# Side-chain substitutions in an antibody Fv modelled against a bacterial DUF433 protein

The site on this bacterial DUF433 domain-containing protein posed a problem of mixed chemistry. A glycine-rich loop offered little but backbone, acidic and basic residues lay close together, and prolines and aromatic rings formed nonpolar patches. An antibody Fv had to accommodate them all at once.

Target sequence: MSPKIQRHFIQKTPGVCGGNARIRDTRIPVWTLVSFRQQGASEEELLRNYPVLTPEDLKIAWSYYEEHAQEIDRVIADDT

Starting Fv: VH: EVQLQQSGTVLARPGTSVKMSCKASGYTRRFNELHWVKQRPGQGLEWIGSIVLSNGDTNYKQKFKGKAKLTAVTSASTAYMEVNSLTNEDSAVYYCTRMTLNGNFDYWGQGTLVTVSA VL: DIQMTQTTSSLSASLGDRVTIGCRASQDIDKYLNWYQQKPDGAVRLLIYYASNLHSGVPSRFSGSGSGTHFSLTISNLEQEDIGTYFCHQSRDFPLTFGSGTKLEIK

All structures and binding outcomes were computed, and none was measured. Binder residues are marked HC (heavy chain) or LC (light chain), and unmarked residues belong to the target. Numbering is sequential along each chain. Each round modified the current lead, initially the starting Fv.

## Round 1: tyrosine in place of HC Phe31, phenylalanine in place of HC Val52, valine in place of HC Asn102, glutamate in place of LC Asp93

HC Val52 had rested on Gly18, while HC Asn102 hydrogen-bonded to the Asn49 backbone and lay against Tyr50. The other two residues had no steady contact. The set was a predicted downgrade to binding, and no reliable pose emerged. Valine's side chain cannot form the asparagine's hydrogen bond, one possible cost among several.

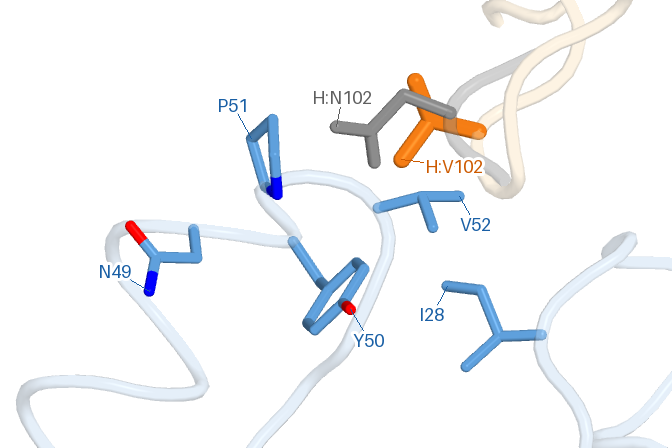
Valine in place of HC Asn102 near Asn49 and Tyr50, with the old side chain gray, the new one orange and target residues blue. Only one of the repeated predictions is pictured each time, with dashes for its possible hydrogen bonds; a bond that most other predictions lack is treated as absent in the text.

## Round 2: glutamate in place of HC Arg30, lysine in place of LC Tyr50

HC Arg30 had grazed Asp79, and LC Tyr50 had covered Pro51 and Val52. Relative to the current lead, the variant was a poorer predicted binder, with an uncertain placement. An acid may have been repelled by Asp79, and lysine lacked a flat face for the nonpolar patch.

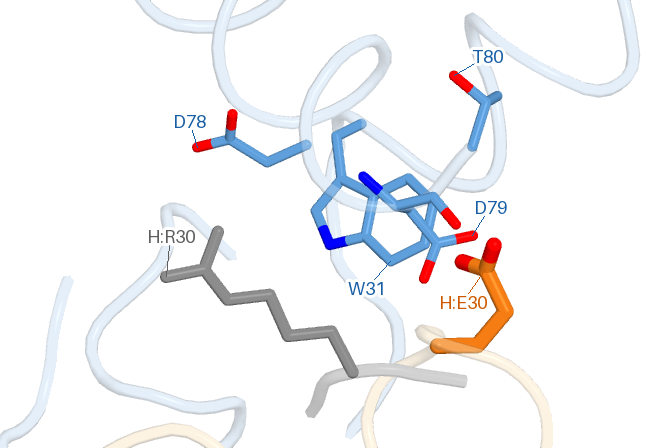
Glutamate in place of HC Arg30, overlaid on the earlier pose near Asp78 and Asp79.

## Round 3: arginine in place of LC Tyr32

This CDR-L1 tyrosine had leaned on Val52. There was reason to expect stronger binding from the substitution, and the variant became the current lead. The arginine formed a salt bridge with Asp25 and a hydrogen bond to its backbone, which apparently outweighed the nearby positive charge of Arg24.

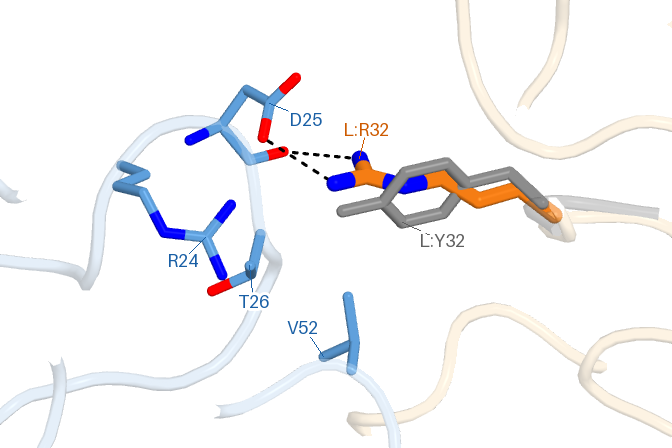
Arginine in place of LC Tyr32, with Arg24, Asp25 and Val52.

## Round 4: aspartate in place of HC Met99, arginine in place of LC Asn53

HC Met99 had lain against Arg27, and LC Asn53 had only brushed Pro51. With both substitutions, binding was predicted to weaken. No dependable pose was obtained, so contacts could not explain the loss.

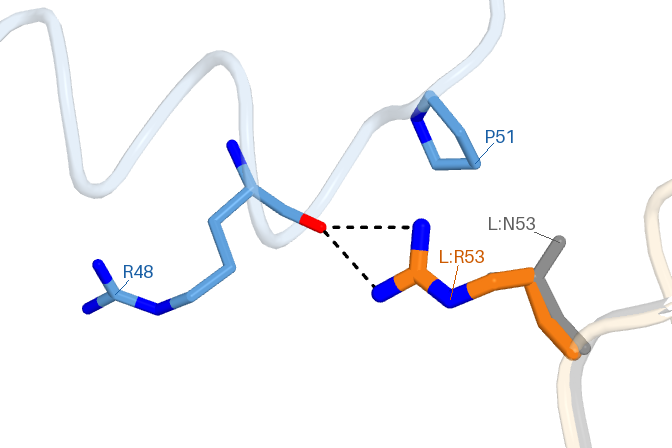
Arginine in place of LC Asn53, with Arg48 and Pro51.

## Round 5: methionine in place of HC Leu101, isoleucine in place of HC Asn102

In CDR-H3, the leucine had contacted Pro29 and Tyr50, and the asparagine had held the Asn49 backbone and touched Tyr50. Introducing the pair sharply decreased predicted affinity and left the complex poorly defined. As in round 1, a nonpolar replacement for the asparagine may have cost a useful hydrogen bond.

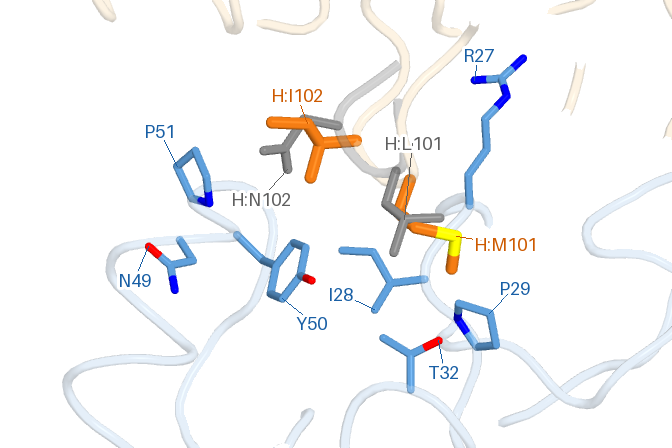
Methionine in place of HC Leu101 and isoleucine in place of HC Asn102, overlaid on the earlier pose near Pro29, Asn49 and Tyr50.

## Round 6: aspartate in place of HC Glu33, HC Met99 and LC Ser91, serine in place of HC Thr100

Arg27 had formed a salt bridge with HC Glu33, supported HC Met99 and grazed HC Thr100. LC Ser91 had no steady partner. The variant was expected to bind more tightly than the current lead and replaced it.

HC Asp99 took over the salt bridge, while the backbones of LC Asp91 and HC Gly103 hydrogen-bonded to Arg27. HC Asp33 lightly touched Gly15, Cys17 and Gly18, and HC Ser100 made no lasting contact. HC Val52 and HC Asn55 regained Gly18, although HC Leu101 left Pro29. A better polar setting for Arg27 plausibly helped, but no single substitution could be credited; HC Asp99 had also featured in the loss of round 4.

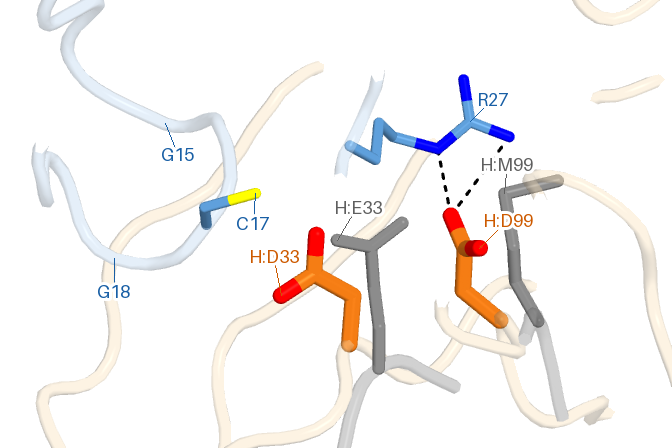
Aspartate in place of HC Glu33 and HC Met99, with Gly15, Cys17, Gly18 and Arg27.

## Round 7: phenylalanine in place of HC Arg30

The CDR-H1 arginine had made only glancing contact with Asp78 and Asp79. Its replacement amounted to a large predicted downgrade, with no trustworthy pose. Together with round 2, this suggested that positive charge near these acids mattered even without close contact.

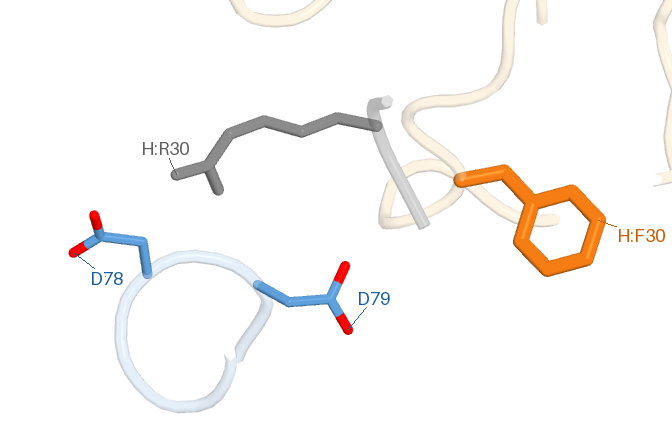
Phenylalanine in place of HC Arg30, overlaid on the earlier pose near Asp78 and Asp79.

## Round 8: leucine in place of HC Asn55, tyrosine in place of HC Leu101

HC Asn55 had hydrogen-bonded to the Gly18 backbone, and HC Leu101 had sat against Thr32 and Tyr50. These substitutions made a poorer modelled binder than the current lead. HC Leu55 touched Gly18 without the hydrogen bond, and HC Tyr101 lay on Pro29 and Trp31 instead of the former partners. Either the lost bond or the ring's different fit could have been responsible.

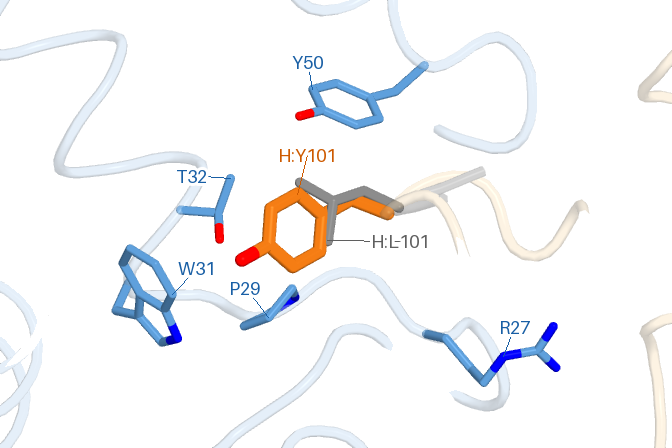
Tyrosine in place of HC Leu101, with Pro29, Trp31, Thr32 and Tyr50.

## Round 9: leucine in place of HC Gly103, isoleucine in place of LC Leu96

The glycine's backbone had hydrogen-bonded to Arg27, which LC Leu96 just reached. The calculations gave reason to expect much weaker binding and settled on no clear arrangement. A side chain at the glycine position may have crowded Arg27 or distorted CDR-H3.

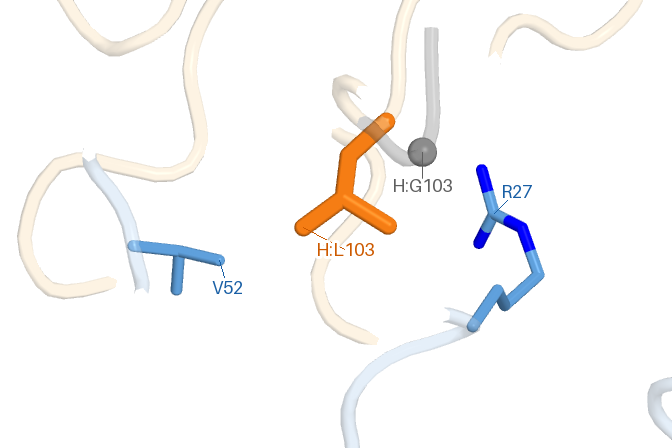
Leucine in place of HC Gly103, with Arg27 and Val52.

## Round 10: glutamate in place of HC Arg29, alanine in place of HC Val52

HC Arg29, initially salt-bridged to Asp79, by now only skimmed it and Gln39. HC Val52 rested on Gly18. With the pair introduced, binding was predicted to improve, and both substitutions were carried forward.

HC Glu29 had no steady contact, and HC Ala52 scarcely reached Gly18. However, HC Arg30 now lay on Trp31 and hydrogen-bonded to the Val75 backbone, while HC Phe31 met Thr32. The benefit therefore seemed indirect, arising from a better seating of CDR-H1 on the helices.

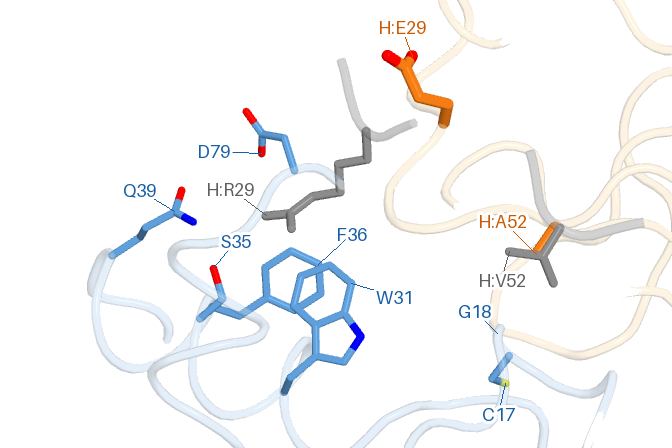
Glutamate in place of HC Arg29 and alanine in place of HC Val52, with Gly18, Gln39 and Asp79.

## Round 11: alanine in place of HC Asp99, tyrosine in place of LC Asn53, isoleucine in place of LC Arg92

HC Asp99 had been salt-bridged to Arg27, while LC Asn53 and LC Arg92 had brushed Pro51 and Asp25, respectively. Introducing the set increased predicted affinity, making this the current lead.

LC Tyr53 settled on Pro51, a favorable pairing of rings, and LC Ile92 lay against Asp25. HC Ala99 had no steady partner, and HC Gly103 and LC Leu96 lost their hold on Arg27. The new packing, perhaps with relief of repulsion between LC Asp93 and Asp25, appeared to more than repay the lost salt bridge.

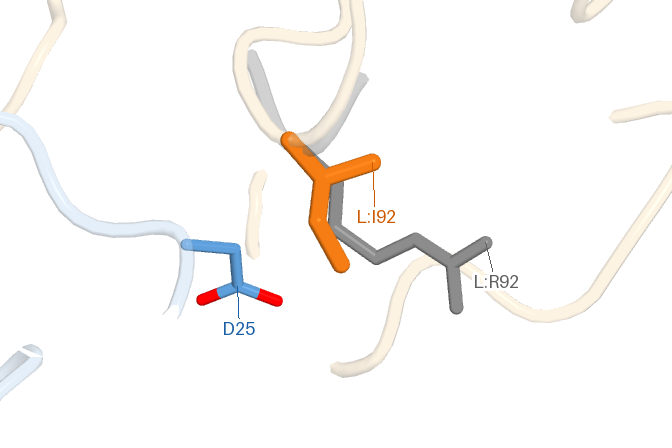
Isoleucine in place of LC Arg92, beside Asp25.

## Round 12: serine in place of HC Asn102, lysine in place of LC Asp91, tyrosine in place of LC Phe94, phenylalanine in place of LC Leu96

HC Asn102 had engaged Asn49 and Tyr50. In CDR-L3, LC Asp91 had bonded to Arg27 through its own backbone, LC Phe94 had covered Val16 and Arg27, and LC Leu96 had grazed Arg27. The variant was expected to bind far less tightly than the current lead and could not be placed reliably. Charge reversal near Arg27 was one plausible cause.

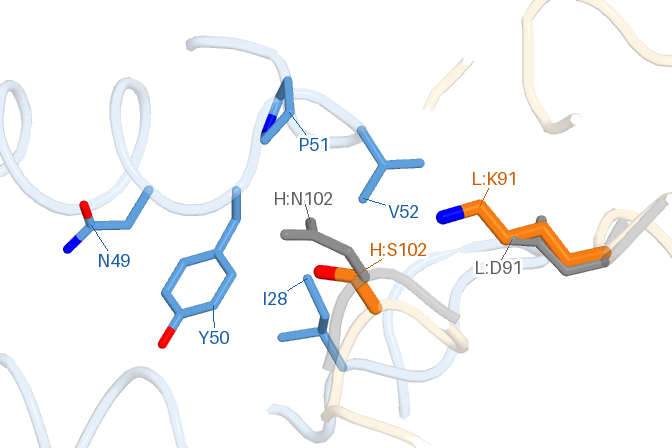
Serine in place of HC Asn102 and lysine in place of LC Asp91, overlaid on the earlier pose with Asn49, Tyr50 and Pro51.

## Round 13: arginine in place of HC Ser54, phenylalanine in place of HC Asp57, arginine in place of LC Tyr50, glutamate in place of LC Asp91

HC Ser54 had skimmed Gly18, and HC Asp57 had hydrogen-bonded to the backbones of Gly15 and Gly19. LC Tyr50 had covered Pro51 and Val52, and LC Asp91 had held Arg27. The combination was a severe predicted downgrade without a credible pose. Bulky CDR-H2 side chains may have fitted the glycine-rich loop badly, although the light-chain substitutions could equally have contributed.

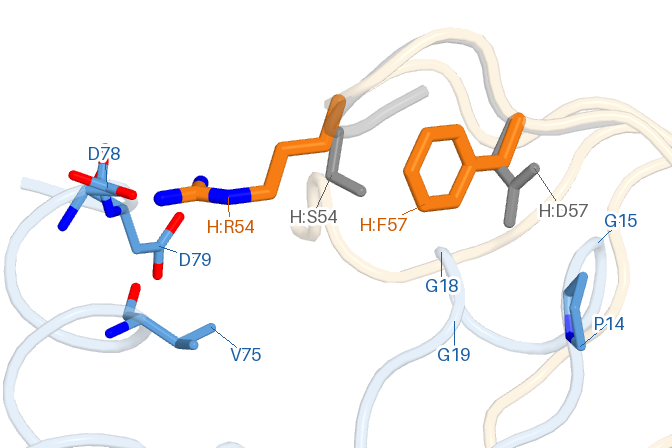
Phenylalanine in place of HC Asp57 and arginine in place of HC Ser54, overlaid on the earlier pose near Gly15, Gly18 and Gly19.

## Round 14: glycine in place of LC Asp91, isoleucine in place of LC Phe94

Both residues had contacted Arg27, and the phenylalanine also Val16. Against the current lead, the variant was a far poorer predicted binder, of unresolved orientation. Glycine may have loosened CDR-L3, while isoleucine lacked the ring's broad surface.

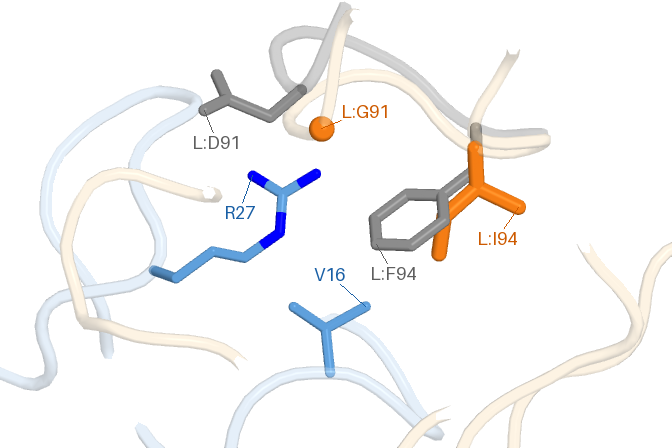
Isoleucine in place of LC Phe94 and glycine in place of LC Asp91, overlaid on the earlier pose near Val16 and Arg27.

## Round 15: histidine in place of HC Asp57, leucine in place of HC Thr58

The aspartate had gripped the backbone at Gly15 and Gly19, and the threonine had just touched Gly15. Much weaker binding was to be expected from this pair, for which no convincing complex was found. Histidine probably could not reproduce the hydrogen bonds of a compact carboxylate.

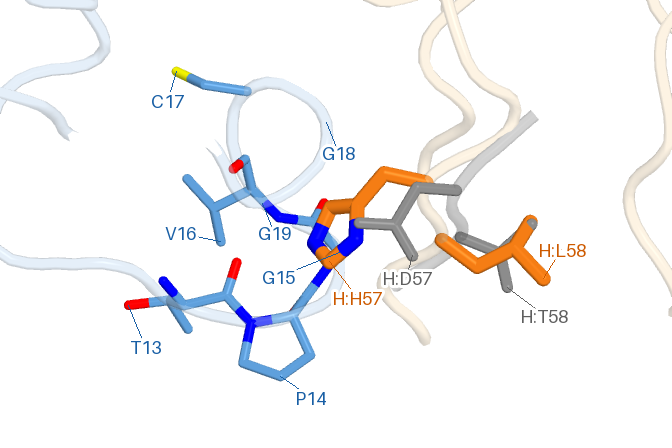
Histidine in place of HC Asp57 and leucine in place of HC Thr58, overlaid on the earlier pose along the loop from Thr13 to Gly19.

## Round 16: threonine in place of LC Asp91

The aspartate had bonded to Arg27 through its own backbone. With threonine alone introduced, binding was predicted to weaken greatly, and the pose became uncertain. That contact did not explain the result, since threonine has the same backbone groups. As variants carrying lysine, glutamate and glycine had also lost ground, aspartate's short reach and negative charge may together have suited the loop's shape near Arg27.

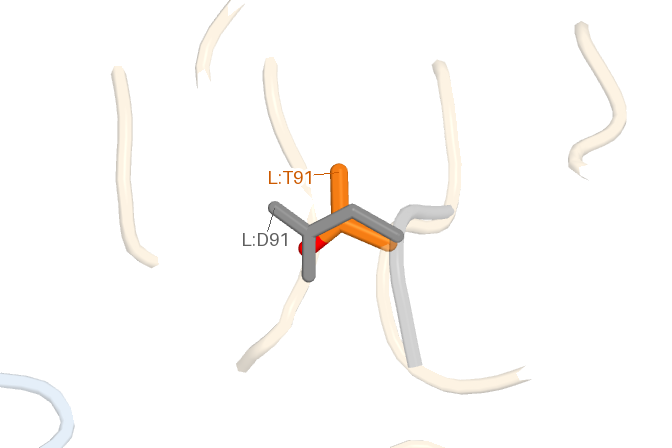
Threonine in place of LC Asp91, overlaid on the earlier pose, with no target residue close enough to draw.

## Round 17: glutamate in place of HC Asp33, glutamine in place of HC Asn102, histidine in place of LC Arg32

HC Asp33 and HC Asn102 had hydrogen-bonded to the backbones of Cys17 and Asn49, respectively, and LC Arg32 had paired with Asp25. Introducing the substitutions greatly decreased computed affinity and gave no secure pose. The longer side chains may have overshot their backbone partners, and histidine, shorter and mostly neutral, was unlikely to preserve the salt bridge.

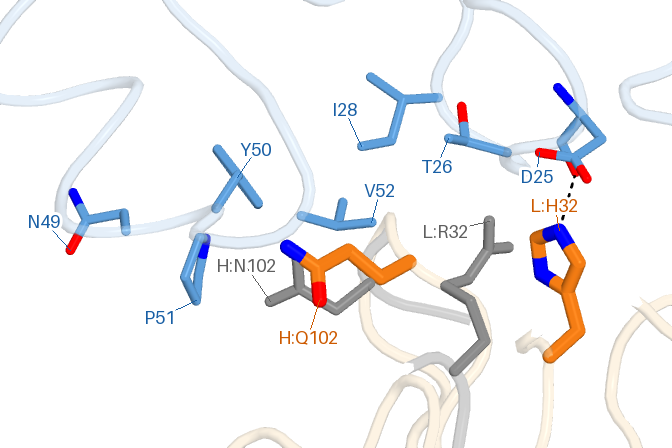
Glutamine in place of HC Asn102 and histidine in place of LC Arg32, with Asp25, Asn49 and Tyr50.

## Round 18: alanine in place of HC Ser50, proline in place of HC Asp57

HC Ser50 had grazed Gly15, and HC Asp57 had bonded to Gly15 and Gly19. The variant was expected to bind less tightly than the current lead. HC Ala50 still grazed Gly15, while HC Pro57 met Pro14 and formed a backbone-to-backbone hydrogen bond with Gly15, but none with Gly19. HC Arg30 also lost its bond to Val75, and HC Phe31 left Thr32 and Phe36, suggesting that the disturbance spread to CDR-H1.

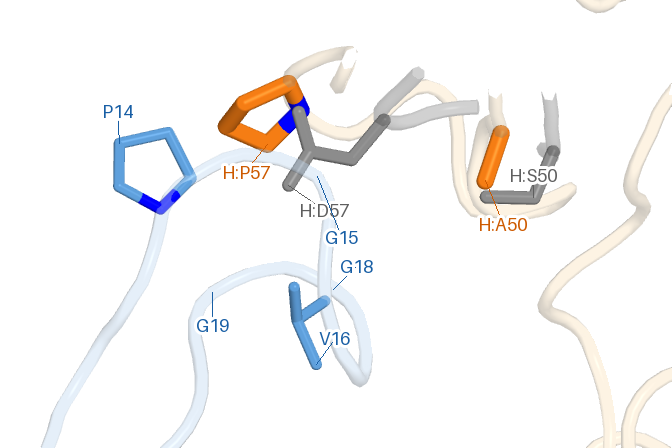
Proline in place of HC Asp57 and alanine in place of HC Ser50, with Pro14, Gly15 and Gly19.

## The resulting design and the preferences of the site

The best design was that of round 11, which was predicted to bind far better than the starting Fv and had a confidently modelled interface. It carried HC Glu29, HC Asp33, HC Ala52, HC Ala99 and HC Ser100, with LC Arg32, LC Tyr53, LC Asp91 and LC Ile92.

Final Fv: VH: EVQLQQSGTVLARPGTSVKMSCKASGYTERFNDLHWVKQRPGQGLEWIGSIALSNGDTNYKQKFKGKAKLTAVTSASTAYMEVNSLTNEDSAVYYCTRASLNGNFDYWGQGTLVTVSA VL: DIQMTQTTSSLSASLGDRVTIGCRASQDIDKRLNWYQQKPDGAVRLLIYYASYLHSGVPSRFSGSGSGTHFSLTISNLEQEDIGTYFCHQDIDFPLTFGSGTKLEIK

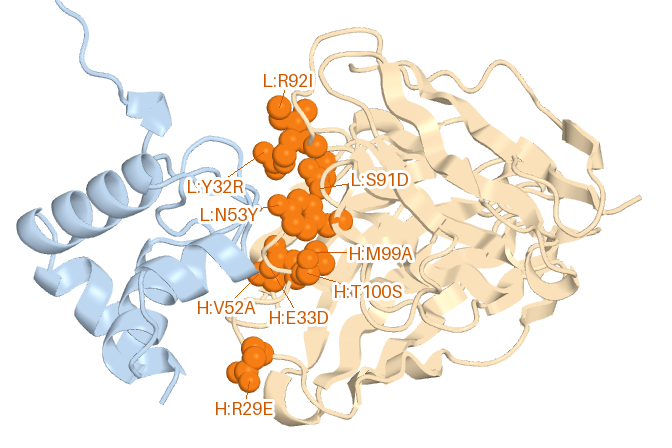
The whole final complex, with the target pale blue, the binder pale orange and side chains that differ from the start as orange spheres.

Single substitutions gave the firmest evidence. The predictions favored HC Arg30 facing Asp78 and Asp79, LC Arg32 facing Asp25, and the short acid LC Asp91 near Arg27.

Inferences from grouped substitutions were less certain. They favored short polar side chains against the target's backbone: HC Asp33, HC Asn55 and HC Asp57 along the glycine-rich loop, and HC Asn102 at Asn49. Nonpolar surfaces were covered by HC Phe31 and HC Leu101 around Thr32 and Phe36, LC Tyr50 and LC Tyr53 on Pro51, and LC Phe94 on Val16 and Arg27.

The salt bridges from HC Arg29 and HC Asp99 appeared dispensable. The predictions argued against removing the positive charges of HC Arg30 or LC Arg32, replacing LC Asp91, adding bulk at HC Gly103 or beside the glycine-rich loop, and exchanging short backbone-binding side chains for longer or nonpolar ones.